Side-chain replacements in a minibinder designed against serine acetyltransferase

The target was bacterial serine acetyltransferase, an enzyme of cysteine biosynthesis. The site combined an aspartate-bearing stretch near its amino terminus, a tryptophan on a short helix, an arginine-rich helical surface and several neighbouring loops. All structures and effects on binding described here were computed, not measured.

Target sequence: MNDMQSETPAVSADTPDWTRERPRALWDPSRRLLQCQRRYQAARSRSGFAAKWLRKWRALQHRFWSLVTQAEIPLNCDIGGGLKLPHPNGVVVHPRARIGPNCIIFQQVTLGTSSTRSGVPEIGGGVELGAGARVLGSVKIGDHAIIGANAVVVQDVPEAAIAVGIPARVIAKRW

Starting minibinder, 63 residues: MDKDLIFKPKKGGGISVYFEYDEDDNVIYIFVDGKNFNPDKEEKEEFAELFIKTAYEFLKEIQ

Predicted starting complex, target first:
């Protein structure tokens, strides 16, 4: 029963591990993208010319790293700490989407709407979004869910569920 | 240079405190995040002690 009930998840869904975002080299584009975004958001509540200049500098850095990574992650997006982007290319996140702590998002993932799906996704903590996954509309992805590669998610996914396919269906629970 | 502190009360939830020094712009960042943080009285004191210790070590290291 160790695998089913006695094990803790590899990451917390509630408390970010910020070291997951720490750049590992001078050239670490995905982590540099997130770093400048975090620093921009930290400066938003400050006033004065120095704070305004710093925010502009962080926004410019974010634009640079967005070009390098080819990720479209809005500067003011609500993202919990500890996000991993192993392959940031083609990641597209709607400005109003929410992402919980310690998620991992692979390449070509879309968190958005479409012409037929209103609302925006709410992603829990500790979620894995497989390469090419599309989460569209007012969809809630529970903590620790895994979304399979190329899945098209248009319905809620429960906590710790594994969902795959087009349209995505739950095929298992992690625990 | 950075340091992190993660504290998880018995009742669940948690809080993460991340100290980061940006040498280029000479700015100290403190990122605090977490959900459902619900410490009891003893855990509040324990967290306060850990916070102070972590902050002190961080400040020593950036001098």
């Amino acid at each position: 029963m160790n695998d089913m009930q006695s094990e803790t998840p590899a990451v917390s869904a509630d408390t970010p591990d910020w070291t997951r975002e720490r750049p590992r080299a001078l050239w670490d584009p995905s982590r540099r993208l997130l770093q400048c975004q975090r620093r921009y958001q930290a400066a938003r509540s400050r006033s004065g010319f120095a704070a305004k200049w710093l925010r502009k500098w962080r926004a410019l850095q974010h634009r640079f790293w967005s070009l390098v990574t080819q990720a479209e992650i809005p500067l003011n997006c609500d993202i919990g700490g500890g996000l991993k982007l192993p392959h940031p290319n083609g990641v597209v996140v709607h400005p109003r989407a929410r992402i919980g702590p310690n998620c991992i998002i692979f390449q070509q993932v879309t968190l958005g709407t479409s012409s037929t799906r209103s609302g925006v996704p709410e992603i829990g903590g500790g979620v894995e979004l497989g390469a090419g996954a599309r989460v569209l509309g007012s969809v809630k992805i529970g903590d620790h869910a895994i979304i399979g590669a190329n899945a098209v998610v248009v319905q809620d996914v429960p906590e710790a569920a594994i969902a795959v396919g087009i349209p995505a269906r739950v095929i298992a629970k992690r625990w | 240079m950075d340091k992190d502190l993660i504290f998880k009360p018995k009742k669940g939830g948690g809080i993460s405190v991340y100290f980061e020094y940006d040498e280029d712009d000479n700015v100290i960042y403190i990122f605090v995040d977490g959900k459902n943080f619900n410490p009891d009285k003893e855990e509040k004191e324990e967290f306060a002690e850990l916070f102070i210790k972590t902050a002190y070590e961080f400040l020593k290291e950036i001098q």

The binder laid a β-sheet across the site. At its centre, Ser16, Tyr18 and Phe31 gathered around target Trp18. To one side, binder Glu20, Asp22, Asp25 and Tyr29 engaged the basic patch formed by target Arg39 and Arg58. To the other, binder Asp33 and Lys35 met target Pro16 and Asp14, respectively. Binder Asp2 paired with target Arg22. Each trial made replacements in the best binder so far, called the template.

Trial 1 combined D4S, F31I and K35Y. Binder Asp4 had lain near the like-charged target Asp17, Phe31 had rested against target Trp18 and Arg38, and Lys35 had formed a salt bridge and a backbone hydrogen bond with target Asp14. The variant ranked worse and could not be placed reliably on the target. Losing an aromatic face and a charge pair may have outweighed any relief from repulsion.

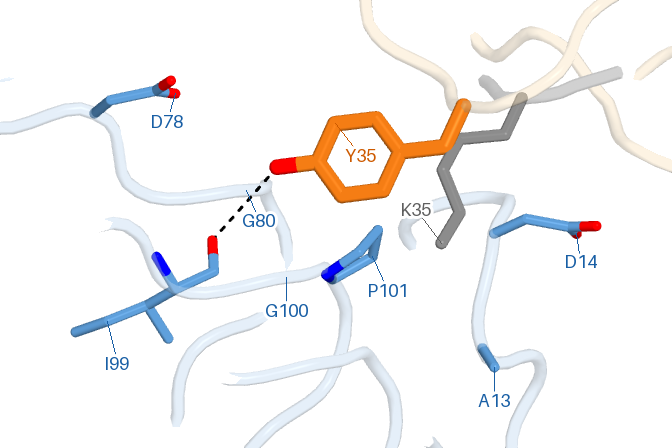
K35Y near target Ala13, Asp14 and Pro101, with the old side chain gray, the new one orange and target residues blue. Each close-up shows one of several predicted models, with close polar atoms joined by dashes; the description keeps to bonds found in a majority of the models.

Trial 2 paired K35R, at the lysine facing target Asp14, with Y56K, at a helix position without lasting target contact. Predicted affinity was higher, and this design became the template. Arg35 kept the lysine's interactions while adding a hydrogen bond to the backbone of target Ala13, contact with target Pro101 and a salt bridge to target Asp143. Its broad guanidinium group, able to serve several acceptors at once, was the likelier source of the gain, although Y56K was not tested separately.

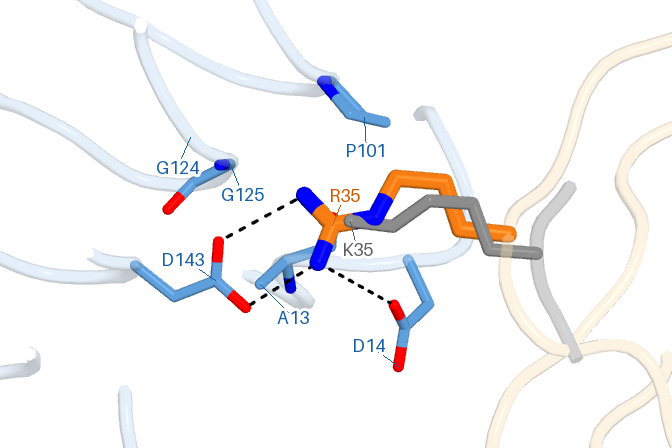
K35R among target Ala13, Asp14, Pro101 and Asp143.

In trial 3, R35K exchanged the arginine linking target Asp14 and Asp143, while E43D and K60E altered helix residues outside the interface. The design ranked far worse, with no dependable binding arrangement. Lysine had been compatible with the starting complex, so the helix replacements may have added to the damage.

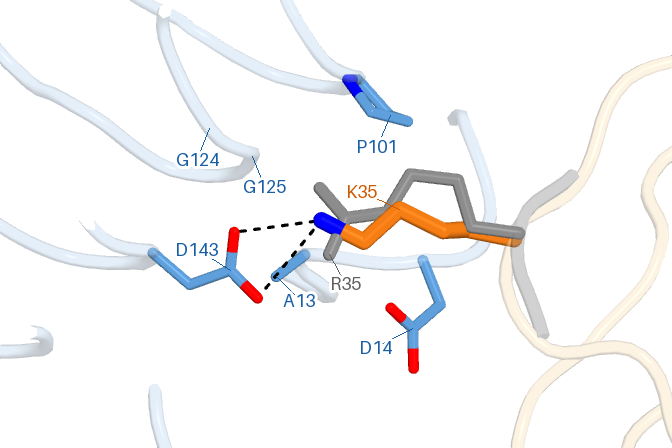
R35K beside target Asp14, Pro101 and Asp143.

Trial 4 made the same R35K replacement with I30A, at a strand residue that had no persistent contact with the target. The result was expected to be a much weaker binder, and its position was uncertain. Beyond the loss of the arginine's contacts, shortening Ile30 may have removed packing that supported the sheet.

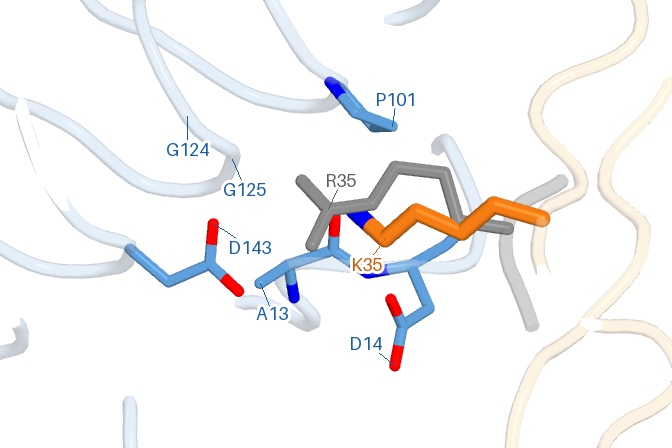
R35K near target Asp14 and Asp143, with the variant laid onto the template's pose.

Trial 5 introduced K8H and D33I. Binder Lys8 had only grazed target Ser12 and Thr15, whereas Asp33 had touched target Pro16 and Trp18 and hydrogen-bonded to the backbone of target Gly81. The pair was predicted to impair binding severely, and no clear complex emerged. Isoleucine could not make that hydrogen bond, and its branched shape may have fitted poorly against the target's backbone.

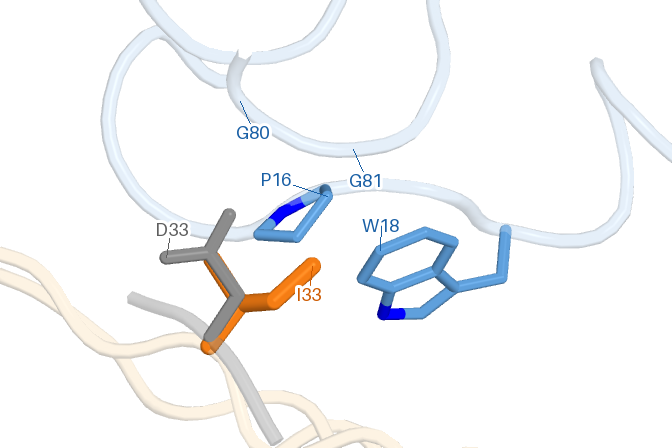
D33I superposed on the template's pose, beside target Pro16, Trp18 and Gly81.

G13A and D22E made up trial 6. Binder Gly13 had brushed target Asp14 and Thr15, and Asp22 had formed salt bridges with target Arg39 and Arg58. Predicted affinity was far lower, and the binding geometry was unresolved. Because charge was preserved, plausible causes were glutamate's extra length or a loop conformation that needed glycine.

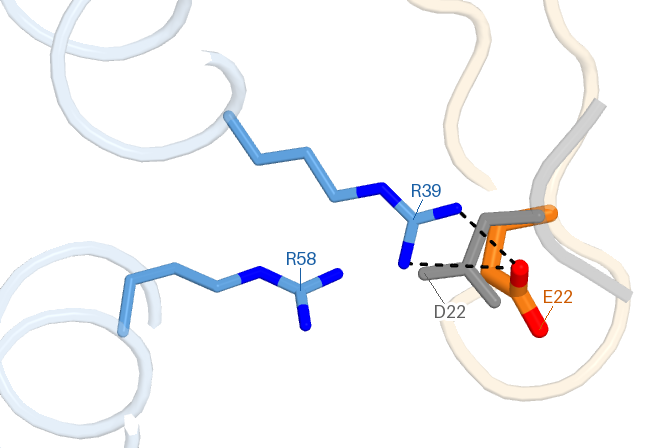
D22E with target Arg39 and Arg58.

Trial 7 brought together E20K, Y29R and F31W. Binder Glu20 had bonded to target Gln35 and Arg39, Tyr29 had contacted target Arg39, Ala42 and Arg58, and Phe31 had lain against target Trp18 and Arg38. This combination ranked far worse and lacked a credible placement. The new positive charges were probably repelled by the target's arginines, which obscured any effect of the larger ring.

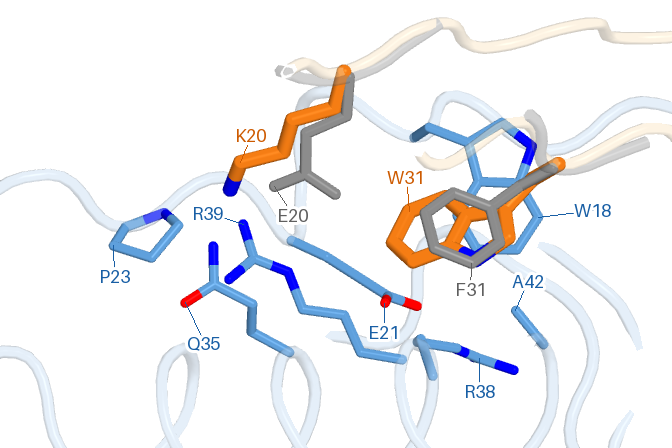
F31W and E20K overlaid on the template's pose, near target Trp18, Gln35, Arg38 and Arg39.

Trial 8 tested Y18F, at the ring resting on target Trp18, and V27E, at a valine in marginal contact with target Arg46 and Leu54. Predicted affinity was essentially unchanged, and the template was retained. Phe18 still lay against the tryptophan, suggesting that the hydroxyl was dispensable. Glu27 formed a salt bridge with target Arg46 and leaned on target Leu54, but these contacts brought no net gain, perhaps because an exposed ion pair barely repays the cost of shedding water.

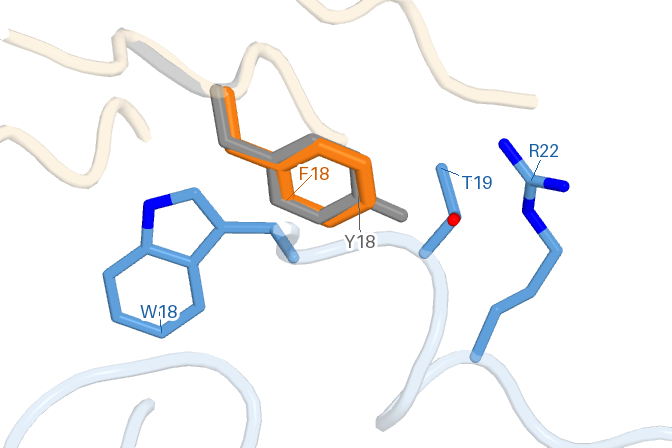
Y18F beside target Trp18, Thr19 and Arg22.

In trial 9, D4T replaced the aspartate next to target Asp17 and Thr19, and S16N replaced the serine hydrogen-bonded to target Trp18 and the backbone of target Pro16. A much weaker binder was predicted, with no well-defined position on the target. Asparagine may have been too large for the serine's close hydrogen bonds, though threonine could also have contributed.

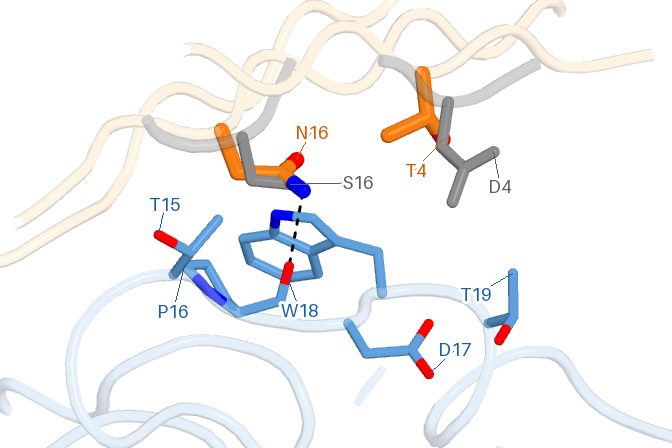
S16N and D4T near target Pro16, Asp17, Trp18 and Thr19.

Trial 10 combined D4Q, again at the acid facing target Asp17, with V32A and L50Q, at positions without steady target contacts. The design ranked far better and became the template, carrying all three replacements forward. Gln4 lay against target Asp17 and Trp18, hydrogen-bonding to the former and to the backbone of the latter. Binder Phe31 gained contact with target Ala42, while Asp33 lost its contacts with target Trp18 and Gly81. Exchanging a repelled charge for a longer, neutral amide plausibly drove the gain, but the other replacements may have shared in it.

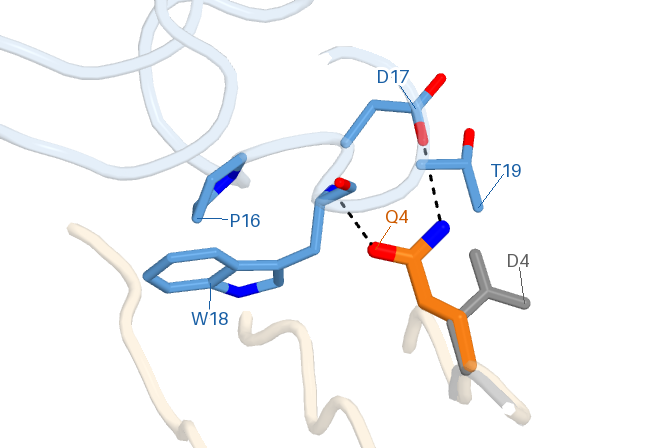
D4Q alongside target Pro16, Asp17, Trp18 and Thr19.

Trial 11 applied R35K and K60E to this template, in which Arg35 still spanned target Asp14 and Asp143 and Lys60 remained outside the interface. Predicted affinity was lower. Lys35 kept the backbone hydrogen bond to target Asp14 and paired with target Asp143, but lost the salt bridge to Asp14 and the bond to target Ala13. Contacts from binder Asn36 to target Asp14 and from binder Asp25 to target Leu54 also disappeared. Lysine's amine apparently could not satisfy as many partners as a guanidinium.

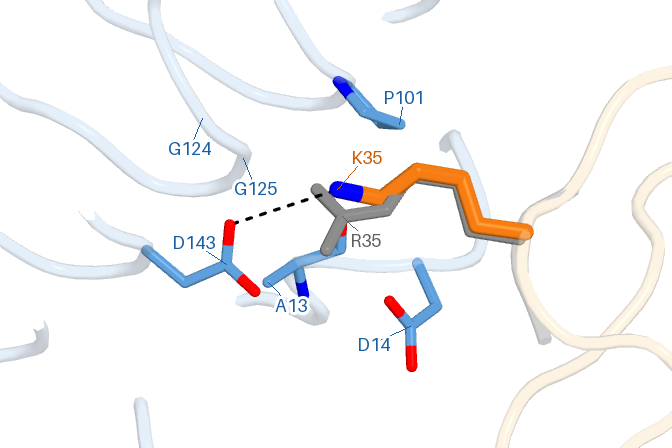
R35K amid target Ala13, Asp14, Pro101 and Asp143.

Trial 12 comprised Q4R, V27W and R35Y. Binder Gln4 had bonded to target Asp17 and Trp18, Val27 had just reached target Leu54, and Arg35 had joined the target's loop aspartates. The variant ranked far worse, and its placement was unreliable. Tyrosine could not supply the arginine's salt bridges, and the added bulk elsewhere may have compounded that loss.

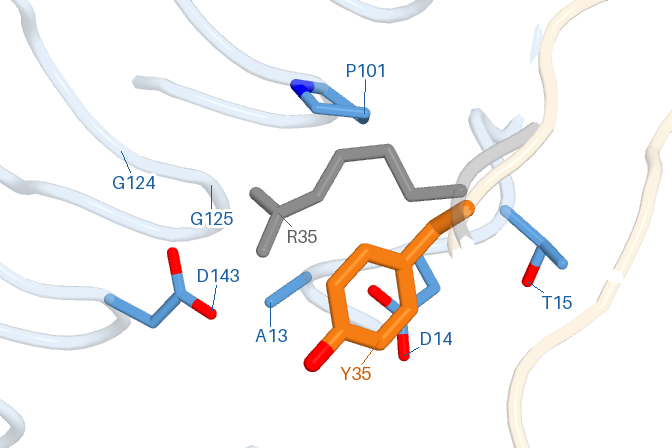
R35Y laid onto the template's pose, near target Asp14, Pro101 and Asp143.

In trial 13, R35K at the same aspartate pair accompanied Q50K, at a helix residue that did not engage the target. This variant was expected to be a weaker binder. Lys35 retained only its packing and backbone hydrogen bond with target Asp14. Binder Ser16 and Asn36 lost hydrogen bonds to target Trp18 and Asp14, respectively, and Asp25 lost contact with target Leu54. The recurring decline with different companion replacements pointed to lysine as a cause.

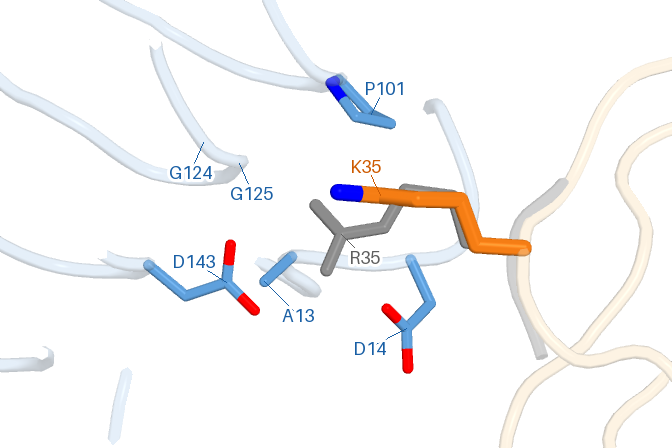
R35K with target Ala13, Asp14, Pro101 and Asp143.

Trial 14 introduced D22W, at the aspartate paired with target Arg39 and Arg58, and D33M, at the aspartate touching target Pro16. These replacements were predicted to impair binding greatly, leaving no trustworthy model of the complex. Putting a bulky, neutral ring in place of the arginines' charged partner was a likely cause, though methionine's share remained unknown.

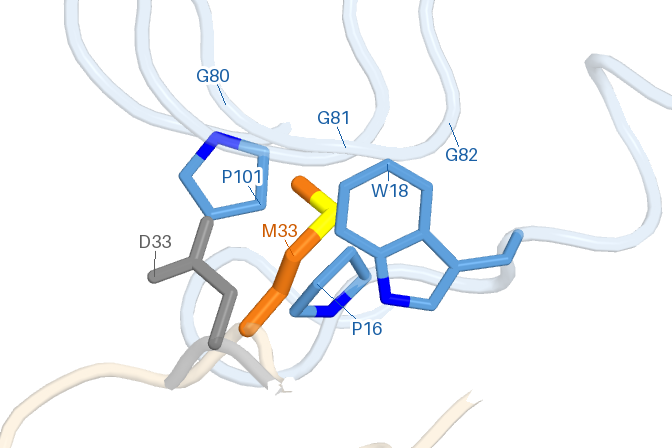
D33M superposed on the template's pose, beside target Pro16, Trp18 and Gly81.

Trial 15 joined Q4W, at the glutamine bonded to target Asp17 and Trp18, to K8R, at the lysine skimming target Ser12 and Thr15. The design ranked worse. Trp4 lay against target Thr19 and Arg22 instead, and binder Ser16 lost its hydrogen bond to target Trp18, although Arg8 gained one to target Thr15. The new contacts seemingly failed to compensate for the glutamine's polar fit.

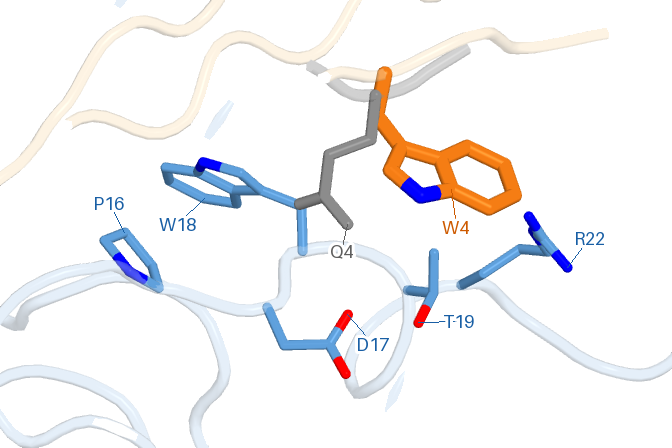
Q4W near target Asp17, Trp18, Thr19 and Arg22.

Y29E, F31A and R35F formed trial 16. Binder Tyr29 and Phe31 had together covered target Trp18, Arg38, Arg39 and Ala42, while Arg35 had held target Asp14 and Asp143. Predicted affinity was much lower, and no convincing orientation was found. Glutamate's complementary charge probably could not offset stripping both rings from the sheet and removing the loop's salt bridges.

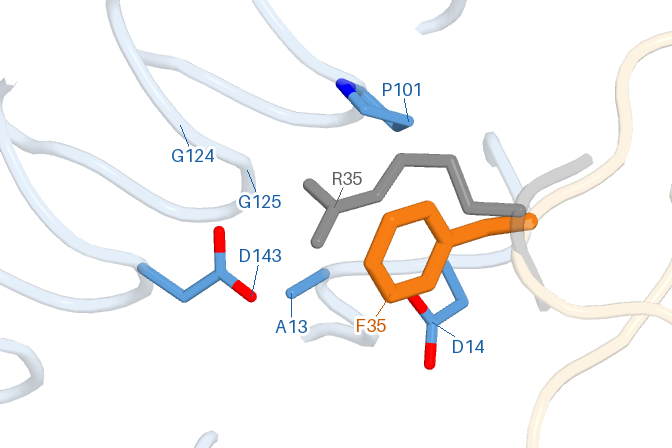
R35F overlaid on the template's pose, among target Asp14, Pro101 and Asp143.

Trial 17 tested D22Y, V27L and Y29Q. Binder Asp22 and Tyr29 had both engaged target Arg39 and Arg58, and Val27 had lightly touched target Leu54. The variant ranked far worse, with its contacts undetermined. The target's arginines had been deprived of both a countercharge and an established packing partner, which could account for the decline.

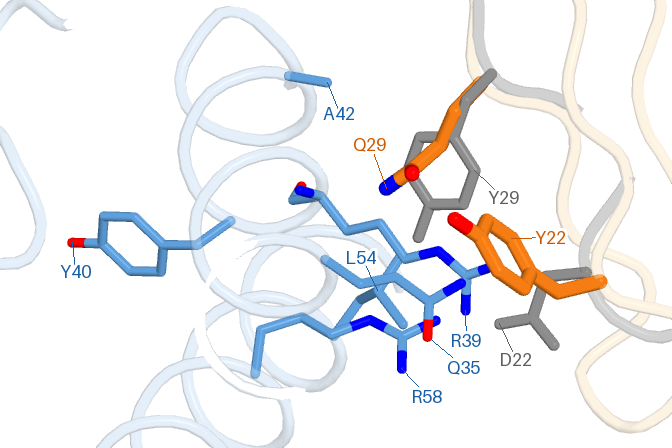
Y29Q and D22Y laid onto the template's pose, near target Arg39, Ala42 and Arg58.

In trial 18, Q4D restored the original residue opposite target Asp17, and Y29R and F31L replaced the rings lying over target Trp18, Arg38, Arg39 and Ala42. The design was expected to be a far weaker binder and had no settled placement. Acid now faced acid, arginine faced arginines and leucine offered less flat surface, so each replacement could have contributed.

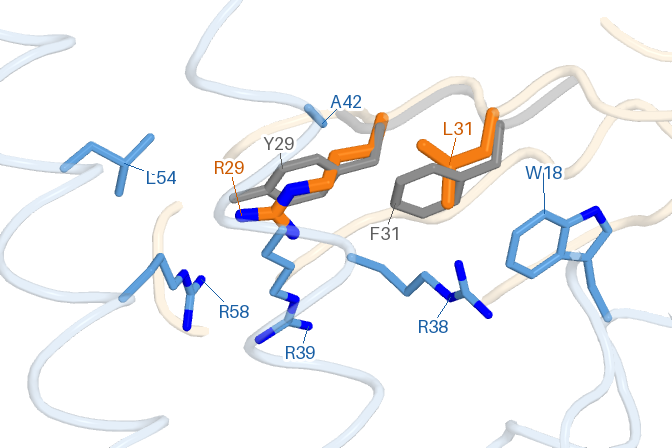
Y29R and F31L with target Trp18, Arg38, Arg39, Ala42 and Arg58.

Trial 19 combined K8I, Y18R and E20Y. Binder Lys8 had been at the fringe near target Ser12 and Thr15, Tyr18 had rested on target Trp18, and Glu20 had bonded to target Gln35 and Arg39. Predicted affinity was far lower, and the complex could not be modelled with confidence. Losing the ring at position 18 and making the sheet less negative toward a basic surface were the probable reasons.

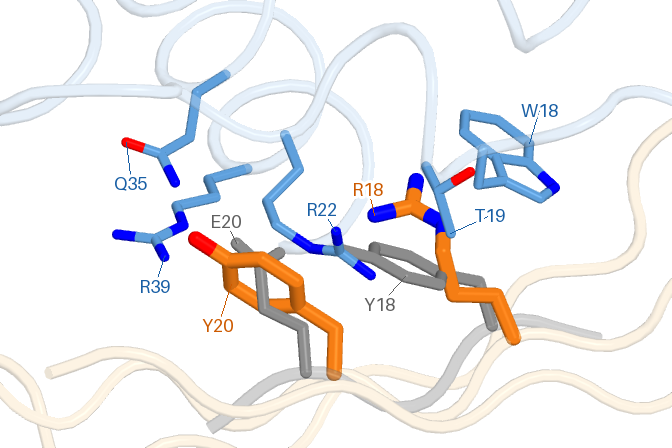
E20Y and Y18R superposed on the template's pose, near target Trp18, Arg22, Gln35 and Arg39.

The best design overall came from trial 10. It carried D4Q, V32A, K35R, L50Q and Y56K, ranked far better than the starting design and had a confidently predicted interface.

Final sequence: MDKQLIFKPKKGGGISVYFEYDEDDNVIYIFADGRNFNPDKEEKEEFAEQFIKTAKEFLKEIQ

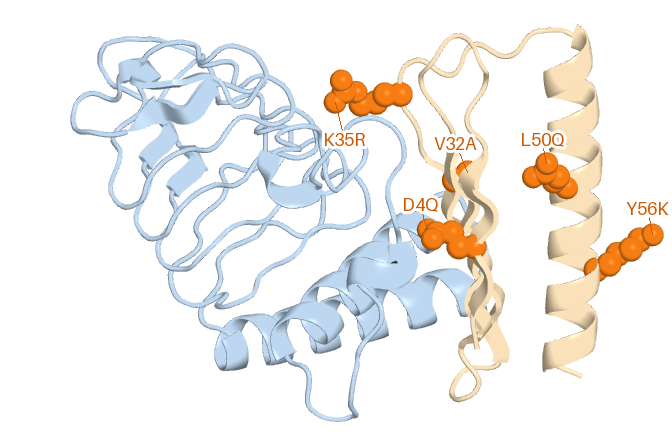
The final complex, with the target pale blue, the binder pale orange and side chains that differ from the start as orange spheres.

Taken together, the predictions favored a sheet with an aromatic centre and polar flanks matched to the target's local charge. Around target Trp18, they favored a small hydrogen-bonding serine at binder position 16, tyrosine or phenylalanine at 18 and phenylalanine at 31. Against target Arg39 and Arg58, they favored binder Tyr29 and the acids Glu20 and Asp22. Binder Asp2 and Asp25 supplied further salt bridges but were never varied. Toward the target's aspartates, the preferred residues were glutamine at binder position 4, bonding to target Asp17 and the Trp18 backbone, and arginine at 35, spanning target Asp14 and Asp143.

The predictions disfavored positive charges facing the target's arginines, an acid or a bulky ring at binder position 4, lysine or aromatics at 35, larger residues at 16 and 22, and hydrophobic residues in place of Asp33. Because replacements were always made in groups, these preferences remained inferences, best supported at positions 4 and 35, where alternative side chains could be compared in modelled complexes.